A histidine sits in a loop of elongation factor P from Maritimibacter sp., beside strands that display a leucine and tyrosines. This is the site where an antibody Fv is modelled.

Target: MRTILIANERYRTTAGSLAAVFALLAPGAALADRIDGAWCAPDGTQRVTIDGPEITLGSGTVVTGQYTRHEFLYTAPEGASDAGTEIYMRQLGEQDVDVYRDTDPPERWHRCQAVVS

Starting design: VH: DVQLQESGPSLVKPSQTLSLTCSVTGDSITRGAWSWIRKFPGNRLEYMGYVEFDGDIYYNPSLKSRISITRDTSKNQYYLDLNSVTTEDTATYYCANGIRLYWGQGTLVTVSA VL: DIVLTQSPATLSVTPGNSVSLSCRASQSVSQLLHWYQQKSHESPRLLIKFASTRASGIPSRFSGSGSGTDFTLSINSVETEDFGMYFCQQSLQDPTTFGGGTKLEIK

This is the structural model for those sequences.
């Protein structure tokens, strides 16, 4: 049984324990299954990068959010055009995530890739 | 048009293992998350656990070591095993997809001697 | 666990009138609060996801509002097919939890 947990607090957890925190420090193969990494909007105008509980926005601003293996929740920071918006991200597979802004319908984002066109 | 269908016995004796199958059509269980939920007599709903696209599993602590969720991606099926049942496990069992967007029809499982 | 308290437990209404159903969370669930309808002998049907987004195929007379701890499901001009049980669900924290339900019945 594989268990990824952030044992308490603001995050959705899958079985609370300090072991989940240590799993977040695991080698890159475990991180490849996780929500960590760079995500790009389908229109190409937005990019975010998740690294554990920290998300780096396209502006370079770093925000601390609520992080689990396949989910991320954060509030858009002061100074952003969408300041105060709650953004919820739910990973659907290795390559895609649904992004919910406040109560709006989700937008499907994908992992950023080097584009050759 | 995702469809989920529960199957398994409708009667289980105390101390035995309750085993159910969820058969999924219209989507792959290798995407999103796939859940088991039960509704007790008296309308109380309890979330039992889920398996995610990458095989990651969550179990409700209230069920501890009694619950097991597994899957067979080649059959597009996932499974519930609940060990050591008592009459208090009598409920309608549902499989469900994602953020509860699609629920199966439900199957009543009665635990009695 | 996050406790969801629904009120009232039973709501009697004459068809054509409007009603509001309450769900209160014991701690903030942000926008991750969903509403279901369940009629006798049927599976739960998703009505509203993420506090206010109607699920596909749900009539516009259903609407949701709220964030954090206080949430409302509104039904404008109740129709006879609307009678049944209504449940709220939070998905922010595992285990996902449900409210105890509100029974909507004909007056």
């Amino acid at each position: 049984m594989r268990t990824i947990l952030i044992a308490n607090e603001r995050y959705r957890t899958t079985a609370g324990s300090l072991a989940a925190v240590f799993a977040l420090l695991a080698p890159g193969a475990a991180l490849a299954d996780r929500i960590d990494g760079a995500w790009c909007a389908p229109d190409g105008t937005q990019r975010v990068t998740i690294d554990g509980p920290e998300i780096t926005l396209g502006s370079g601003t770093v925000v601390t959010g609520q992080y689990t293996r396949h989910e991320f929740l954060y509030t858009a920071p002061e100074g952003a055009s969408d300041a105060g918006t709650e953004i919820y991200m739910r990973q659907l597979g290795e390559q895609d995530v649904d992004v919910y802004r406040d109560t709006d319908p989700p937008e499907r984002w994908h992992r950023c890739q080097a584009v050759v066109s | 048009d995702v469809q989920l269908q529960e199957s398994g016995p409708s009667l289980v004796k105390p101390s035995q293992t309750l085993s159910l199958t969820c058969s999924v059509t219209g989507d792959s269980i290798t995407r999103g998350a796939w859940s088991w939920i039960r509704k007790f007599p008296g309308n109380r709903l309890e979330y039992m656990g889920y398996v995610e696209f990458d095989g990651d599993i969550y179990y409700n602590p209230s069920l501890k070591s009694r619950i097991s969720i597994t899957r067979d991606t080649s059959k597009n099926q996932y499974y519930l095993d609940l060990n050591s049942v008592t009459t208090e496990d009598t409920a309608t069992y549902y499989c469900a997809n994602g953020i509860r967007l699609y629920w199966g029809q439900g199957t009543l499982v009665t635990v009695s001697a | 666990d996050i406790v969801l308290t629904q009120s009232p437990a039973t709501l009697s209404v004459t068809p054509g009138n409007s009603v509001s159903l309450s769900c209160r969370a014991s701690q903030s669930v942000s926008q991750l609060l969903h509403w279901y309808q369940q009629k006798s002998h049927e599976s739960p049907r998703l009505l509203i996801k993420f506090a206010s987004t109607r699920a596909s195929g749900i009539p516009s007379r259903f609407s949701g509002s709220g964030s954090g701890t206080d949430f409302t499901l509104s039904i404008n001009s109740v129709e006879t097919e609307d009678f049944g049980m209504y449940f709220c669900q939070q998905s922010l924290q595992d285990p996902t939890t449900f409210g105890g339900g509100t029974k909507l019945e004909i007056k």

All structures and outcomes here are computed, not measured. Binder residues are marked HC (heavy chain) or LC (light chain), and unmarked residues belong to the target. Numbering runs sequentially along each chain. Each candidate is compared with its parent, the best design so far.

Q: HC A33, in CDR-H1, grazes R90. Is HC A33→V predicted to outperform the parent?

A: No, it underperforms. The antibody sits differently, with the valine brushing T68 and E71. The original fit may lack room for a larger side chain.

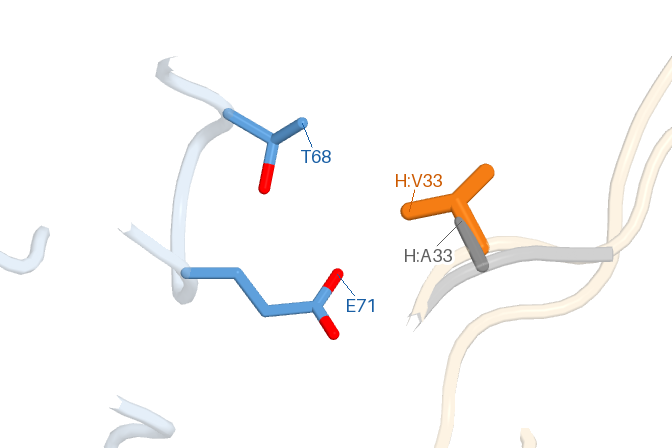
HC A33→V near T68 and E71, with the parent laid onto the new pose (old side chain gray, new orange, target blue). Here and below, any dashes link polar atoms that lie close in one sampled model; the text counts only contacts that most of the models share.

Q: LC L32, in CDR-L1, rests against Y88. Does LC L32→G tighten or loosen the modelled complex?

A: It loosens it greatly, and no reliable pose emerges. Glycine removes the hydrophobic cover on the tyrosine and makes the loop more flexible, and either could explain the loss.

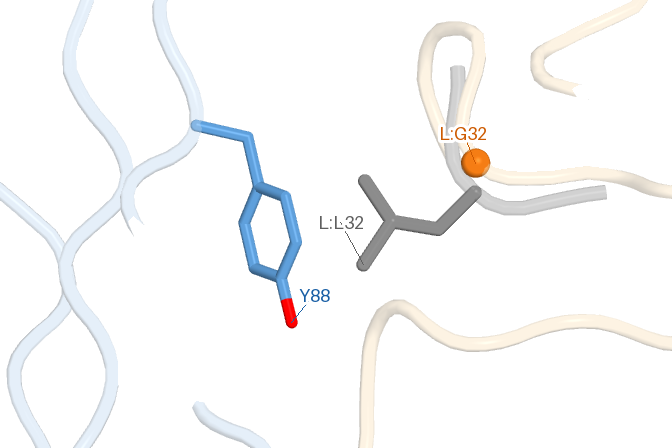
LC L32→G beside Y88, laid onto the parent's pose.

Q: HC I99, in CDR-H3, leans on Y100, while LC S52, in CDR-L2, touches and hydrogen-bonds to T103. Do HC I99→V and LC S52→T enhance predicted binding?

A: Yes, and this candidate becomes the parent. In a shifted pose, the valine lies against R90 and L92, while the threonine has no lasting contact. HC D54 gains contact with D33, and HC D56 leaves H70. The shorter valine may let the antibody settle better, but neither edit is tested alone.

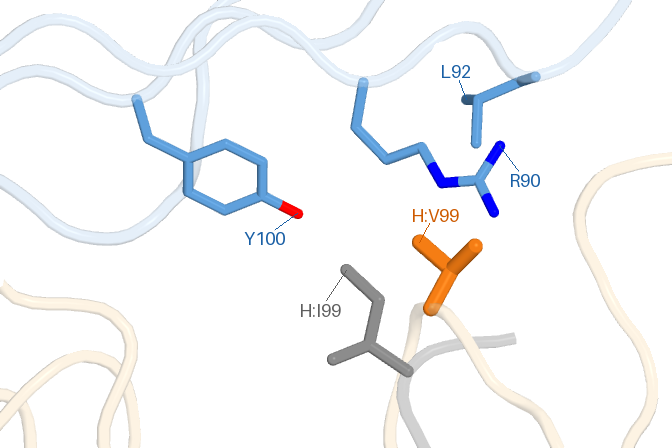
HC I99→V with R90, L92 and Y100.

Q: HC A33 grazes R90, and LC S91, in CDR-L3, just reaches E71. Is HC A33→L with LC S91→D a predicted gain, a loss or neutral?

A: A large loss, with no dependable pose. Leucine may crowd a position where valine also fares poorly, and aspartate may repel E71.

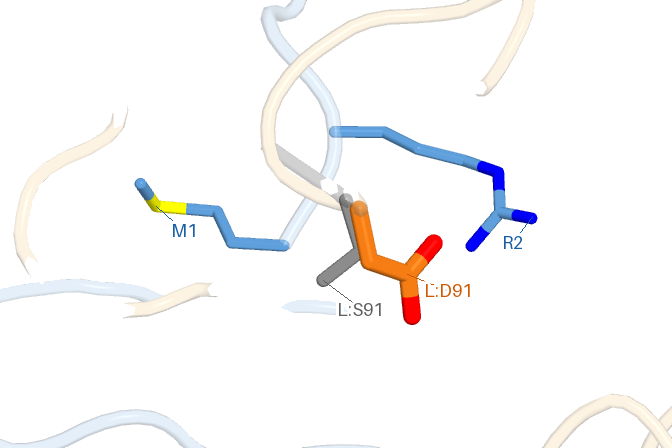
LC S91→D with target M1 and R2.

Q: In CDR-H2, HC F53 nestles against H70, Q91, L92 and G93. HC D54 salt-bridges R69, hydrogen-bonds to H70 and abuts the like-charged D33. LC L92, in CDR-L3, skims Q66 and L73. Does predicted binding drop with HC F53→L, HC D54→N and LC L92→V?

A: Yes, steeply, and the antibody finds no convincing placement. Losing both an aromatic ring and a charge probably weakens CDR-H2, though this candidate cannot apportion the blame.

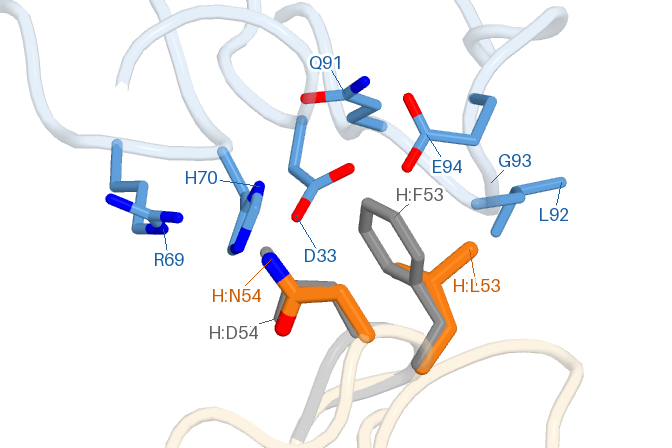
HC F53→L and HC D54→N near R69, H70 and L92, laid onto the parent's pose.

Q: Suppose HC F53→L alone replaces that ring against H70 and Q91 through G93. Would that be a predicted upgrade?

A: No, a severe downgrade, again without a reliable pose. Leucine is hydrophobic too, so the broad, flat shape of phenylalanine is probably what suits this patch.

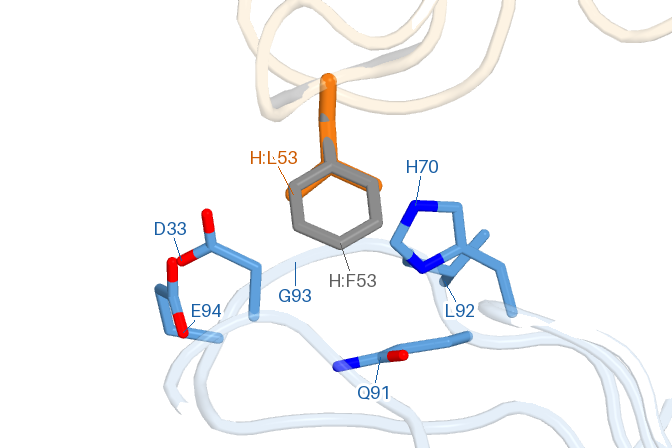
HC F53→L near H70, Q91, L92 and G93, laid onto the parent's pose.

Q: HC D56, in CDR-H2, lies against R69 in a salt bridge, while framework residue LC K49 has no regular partner. Is HC D56→S with LC K49→N expected to outperform the parent?

A: No, it falls far short. The pose changes, leaving the serine only faintly touching R69 and the asparagine grazing Y88. The lost charge pair is a plausible cause, though it is not isolated.

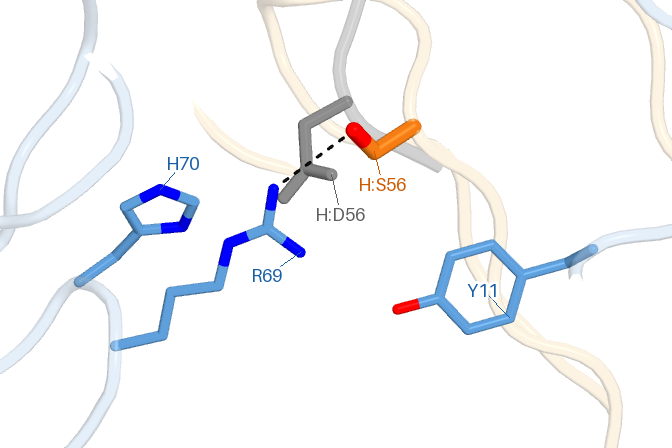
HC D56→S with Y11, R69 and H70.

Q: LC S91 makes only glancing contact with E71. Does LC S91→L tighten or loosen the computed complex?

A: It loosens it. The leucine finds no lasting partner, the pose shifts, and HC V99 comes away from L92. The added bulk seems to disturb the fit without offering anything in return.

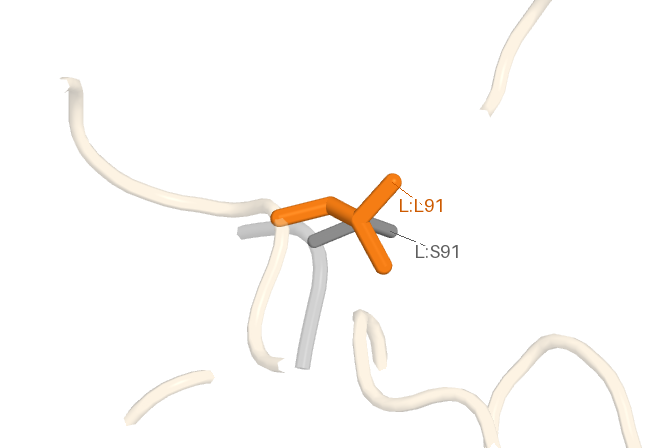
LC S91→L, with no target residue near enough to draw.

Q: LC F50, in CDR-L2, presses against Y88 and Y100. Does LC F50→S enhance predicted binding?

A: No, it reduces it sharply. The pose shifts and the serine merely brushes T103. Hydrogen bonds appear from HC E52 to H70 and from LC K49 to Y100, but they apparently cannot replace a ring covering both tyrosines.

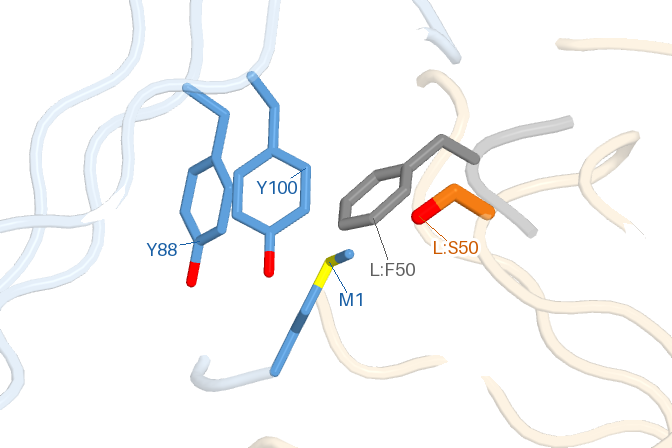
LC F50→S with Y88 and Y100.

Q: LC Q31, in CDR-L1, only skims E86 and D102 in the parent. Is LC Q31→F a predicted gain, a loss or neutral?

A: A gain, and the edit is carried forward. The ring lies against E86, Y88, Y100 and D102, and in the shifted pose LC T52 hydrogen-bonds to T103. Phenylalanine probably buries tyrosine surface that glutamine leaves uncovered.

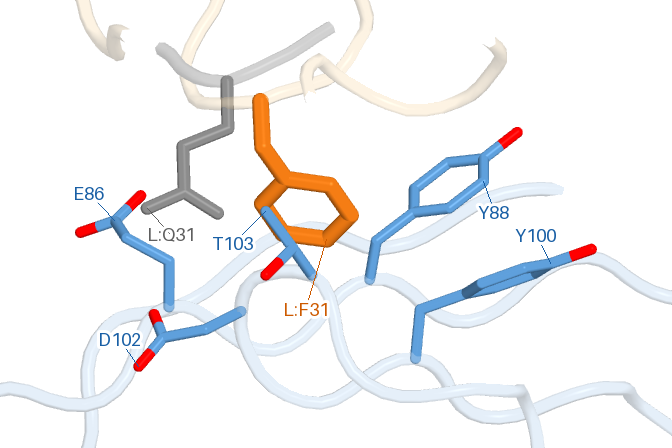
LC Q31→F with E86, Y88, Y100 and D102.

Q: HC R31, in CDR-H1, salt-bridges D96 but lies near the positively charged R108. Does predicted binding drop with HC R31→Y?

A: No, it holds about steady, and the parent stays. Tyrosine rests on L92, G93 and D96 and hydrogen-bonds to D96 and R108. These contacts and the relief from repulsion may roughly offset the lost salt bridge.

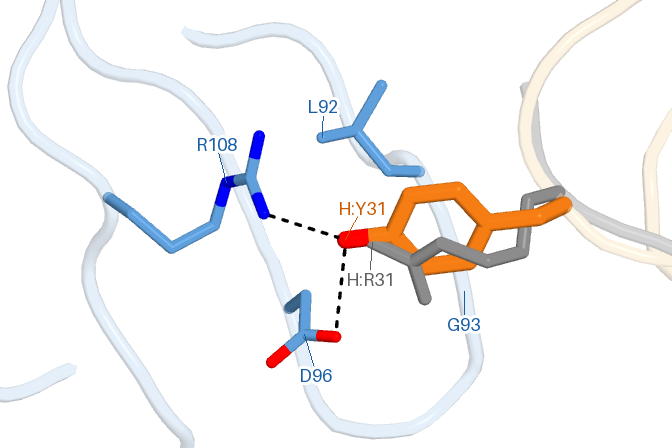
HC R31→Y with L92, G93, D96 and R108.

Q: HC R31 still pairs with D96. LC T53, in CDR-L2, hydrogen-bonds to the backbone of T103, and LC T96, in CDR-L3, has no consistent contact. Would HC R31→Y, LC T53→F and LC T96→P together be a predicted upgrade?

A: Yes, and all three pass into the new parent. The tyrosine repeats its earlier contacts, LC F53 spreads across D102, T103 and D104, and the proline has no steady partner. As the pose shifts, LC K49 salt-bridges D104 and HC D56 regains H70, while LC F31 leaves D102 and LC T52 leaves T103. Since the tyrosine alone is neutral, the LC edits probably contribute, perhaps through the new ring, but their effects are not separated.

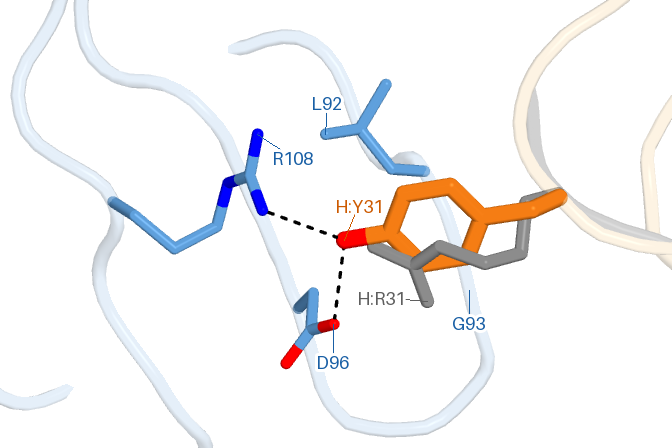
HC R31→Y near L92, G93, D96 and R108, with the parent laid onto the new pose.

Q: HC F53 still covers H70 and Q91 through G93, and LC R54, in CDR-L2, grazes D104. Is HC F53→L with LC R54→F predicted to outperform the parent?

A: No, it underperforms badly. The leucine keeps the ring's neighbours and adds D33, LC F54 still only grazes D104, and HC D56 slips off H70 as the pose shifts. These contacts hardly explain so large a loss, but it matches the earlier result for this leucine alone.

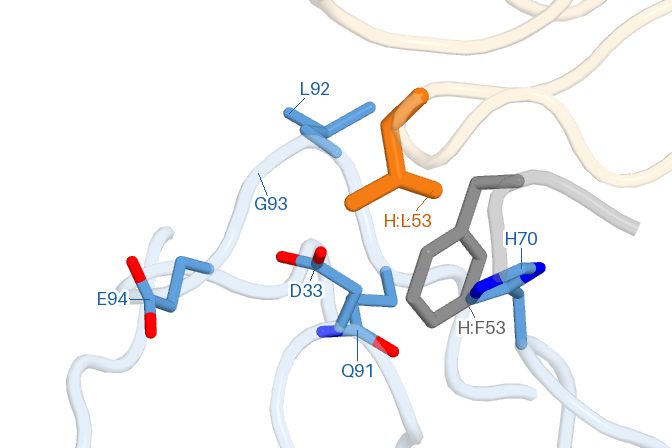
HC F53→L with D33, H70, Q91, L92 and G93.

Q: HC G32, in CDR-H1, shares a backbone-to-backbone hydrogen bond with L92. HC F53 lies against H70 and Q91 through G93, and HC R100, in CDR-H3, has no stable contact. Do HC G32→R, HC F53→P and HC R100→N tighten or loosen the modelled complex?

A: They loosen it greatly. In a different pose, the arginine brushes S81, the proline skims E107, and the asparagine's backbone hydrogen-bonds to D102. Crowding at the glycine position and loss of the ring could each dislodge the antibody.

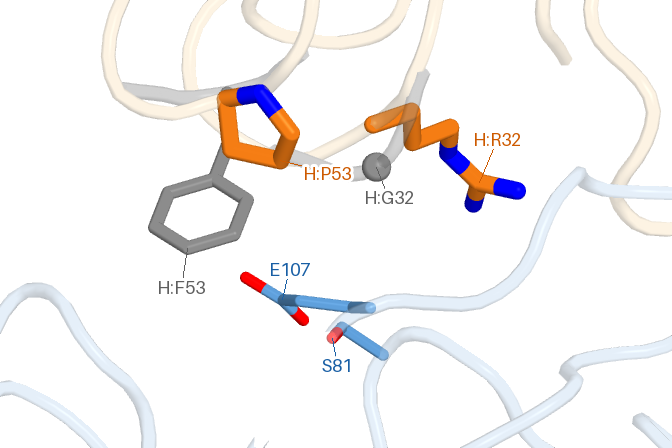
HC F53→P and HC G32→R near S81 and E107, with the parent laid onto the new pose.

Q: HC T30, in CDR-H1, just reaches L92. HC D54 now salt-bridges R34 and both touches and hydrogen-bonds to H70, while HC G55 has no regular contact. Do HC T30→L, HC D54→L and HC G55→P enhance predicted binding?

A: No, they reduce it heavily, leaving no trustworthy pose. Leucine cannot make the aspartate's polar bonds, and proline may distort CDR-H2, though any of the edits could contribute.

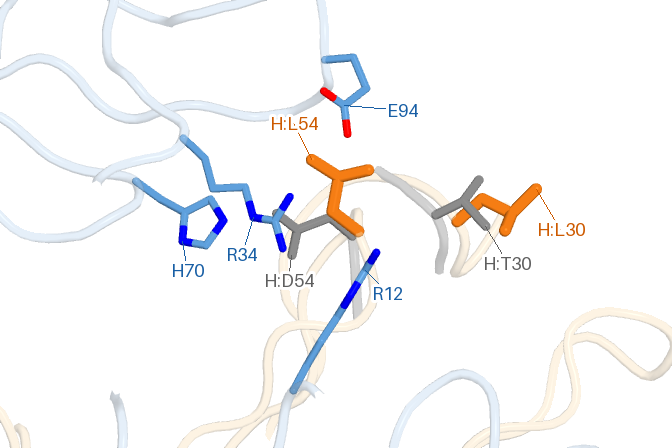
HC D54→L and HC T30→L near R34, H70 and E94, laid onto the parent's pose.

Q: HC G32 bonds to the backbone of L92, HC F53 covers the H70 patch, and LC F31 meets E86, Y88 and Y100. Are HC G32→F, HC F53→Q and LC F31→I a predicted gain, a loss or neutral?

A: A large loss, with no settled pose. Two contacting rings disappear while a bulky one replaces glycine, which probably upsets the fit of both chains.

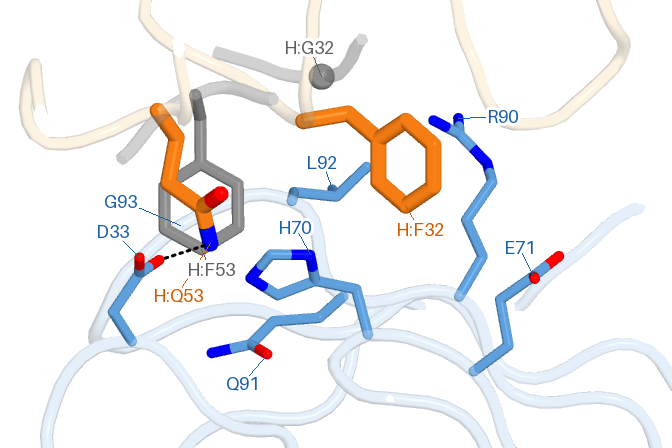
HC F53→Q and HC G32→F with H70, R90, Q91, L92 and G93.

The best design overall carries HC R31→Y, HC I99→V, LC Q31→F, LC S52→T, LC T53→F and LC T96→P. It is predicted to bind far better than the starting design, and its interface is modelled with confidence.

Final design: VH: DVQLQESGPSLVKPSQTLSLTCSVTGDSITYGAWSWIRKFPGNRLEYMGYVEFDGDIYYNPSLKSRISITRDTSKNQYYLDLNSVTTEDTATYYCANGVRLYWGQGTLVTVSA VL: DIVLTQSPATLSVTPGNSVSLSCRASQSVSFLLHWYQQKSHESPRLLIKFATFRASGIPSRFSGSGSGTDFTLSINSVETEDFGMYFCQQSLQDPPTFGGGTKLEIK

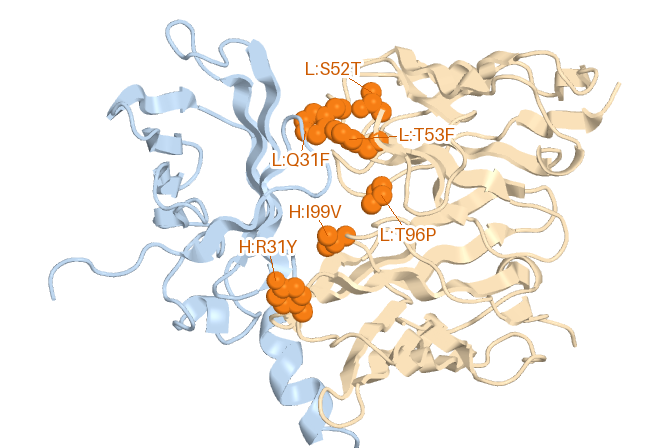
The final complex, with the target pale blue, the binder pale orange and the side chains that differ from the start as orange spheres.

On the LC side, the predictions favor broad hydrophobic cover. LC F31 and LC F50 lie over Y88 and Y100, with LC L32 also against Y88. LC F53 spans the D102 to D104 loop and LC K49 pairs with D104, though neither is tested alone.

On the HC side, they favor an aromatic ring at HC F53, against H70 and Q91 through G93. Around it, acids face the target's arginines: HC E52 with R90, HC D54 with R34 and HC D56 with R69. HC G32 supplies a backbone bond to L92, and the compact HC V99 meets R90 and L92. Arginine and tyrosine serve about equally at HC position 31.

The predictions disfavor trading HC F53, even for leucine, shrinking LC L32 or LC F50, and enlarging HC A33 or LC S91. Removing the CDR-H2 aspartates or replacing HC G32 also looks costly, although that evidence comes only from combined edits.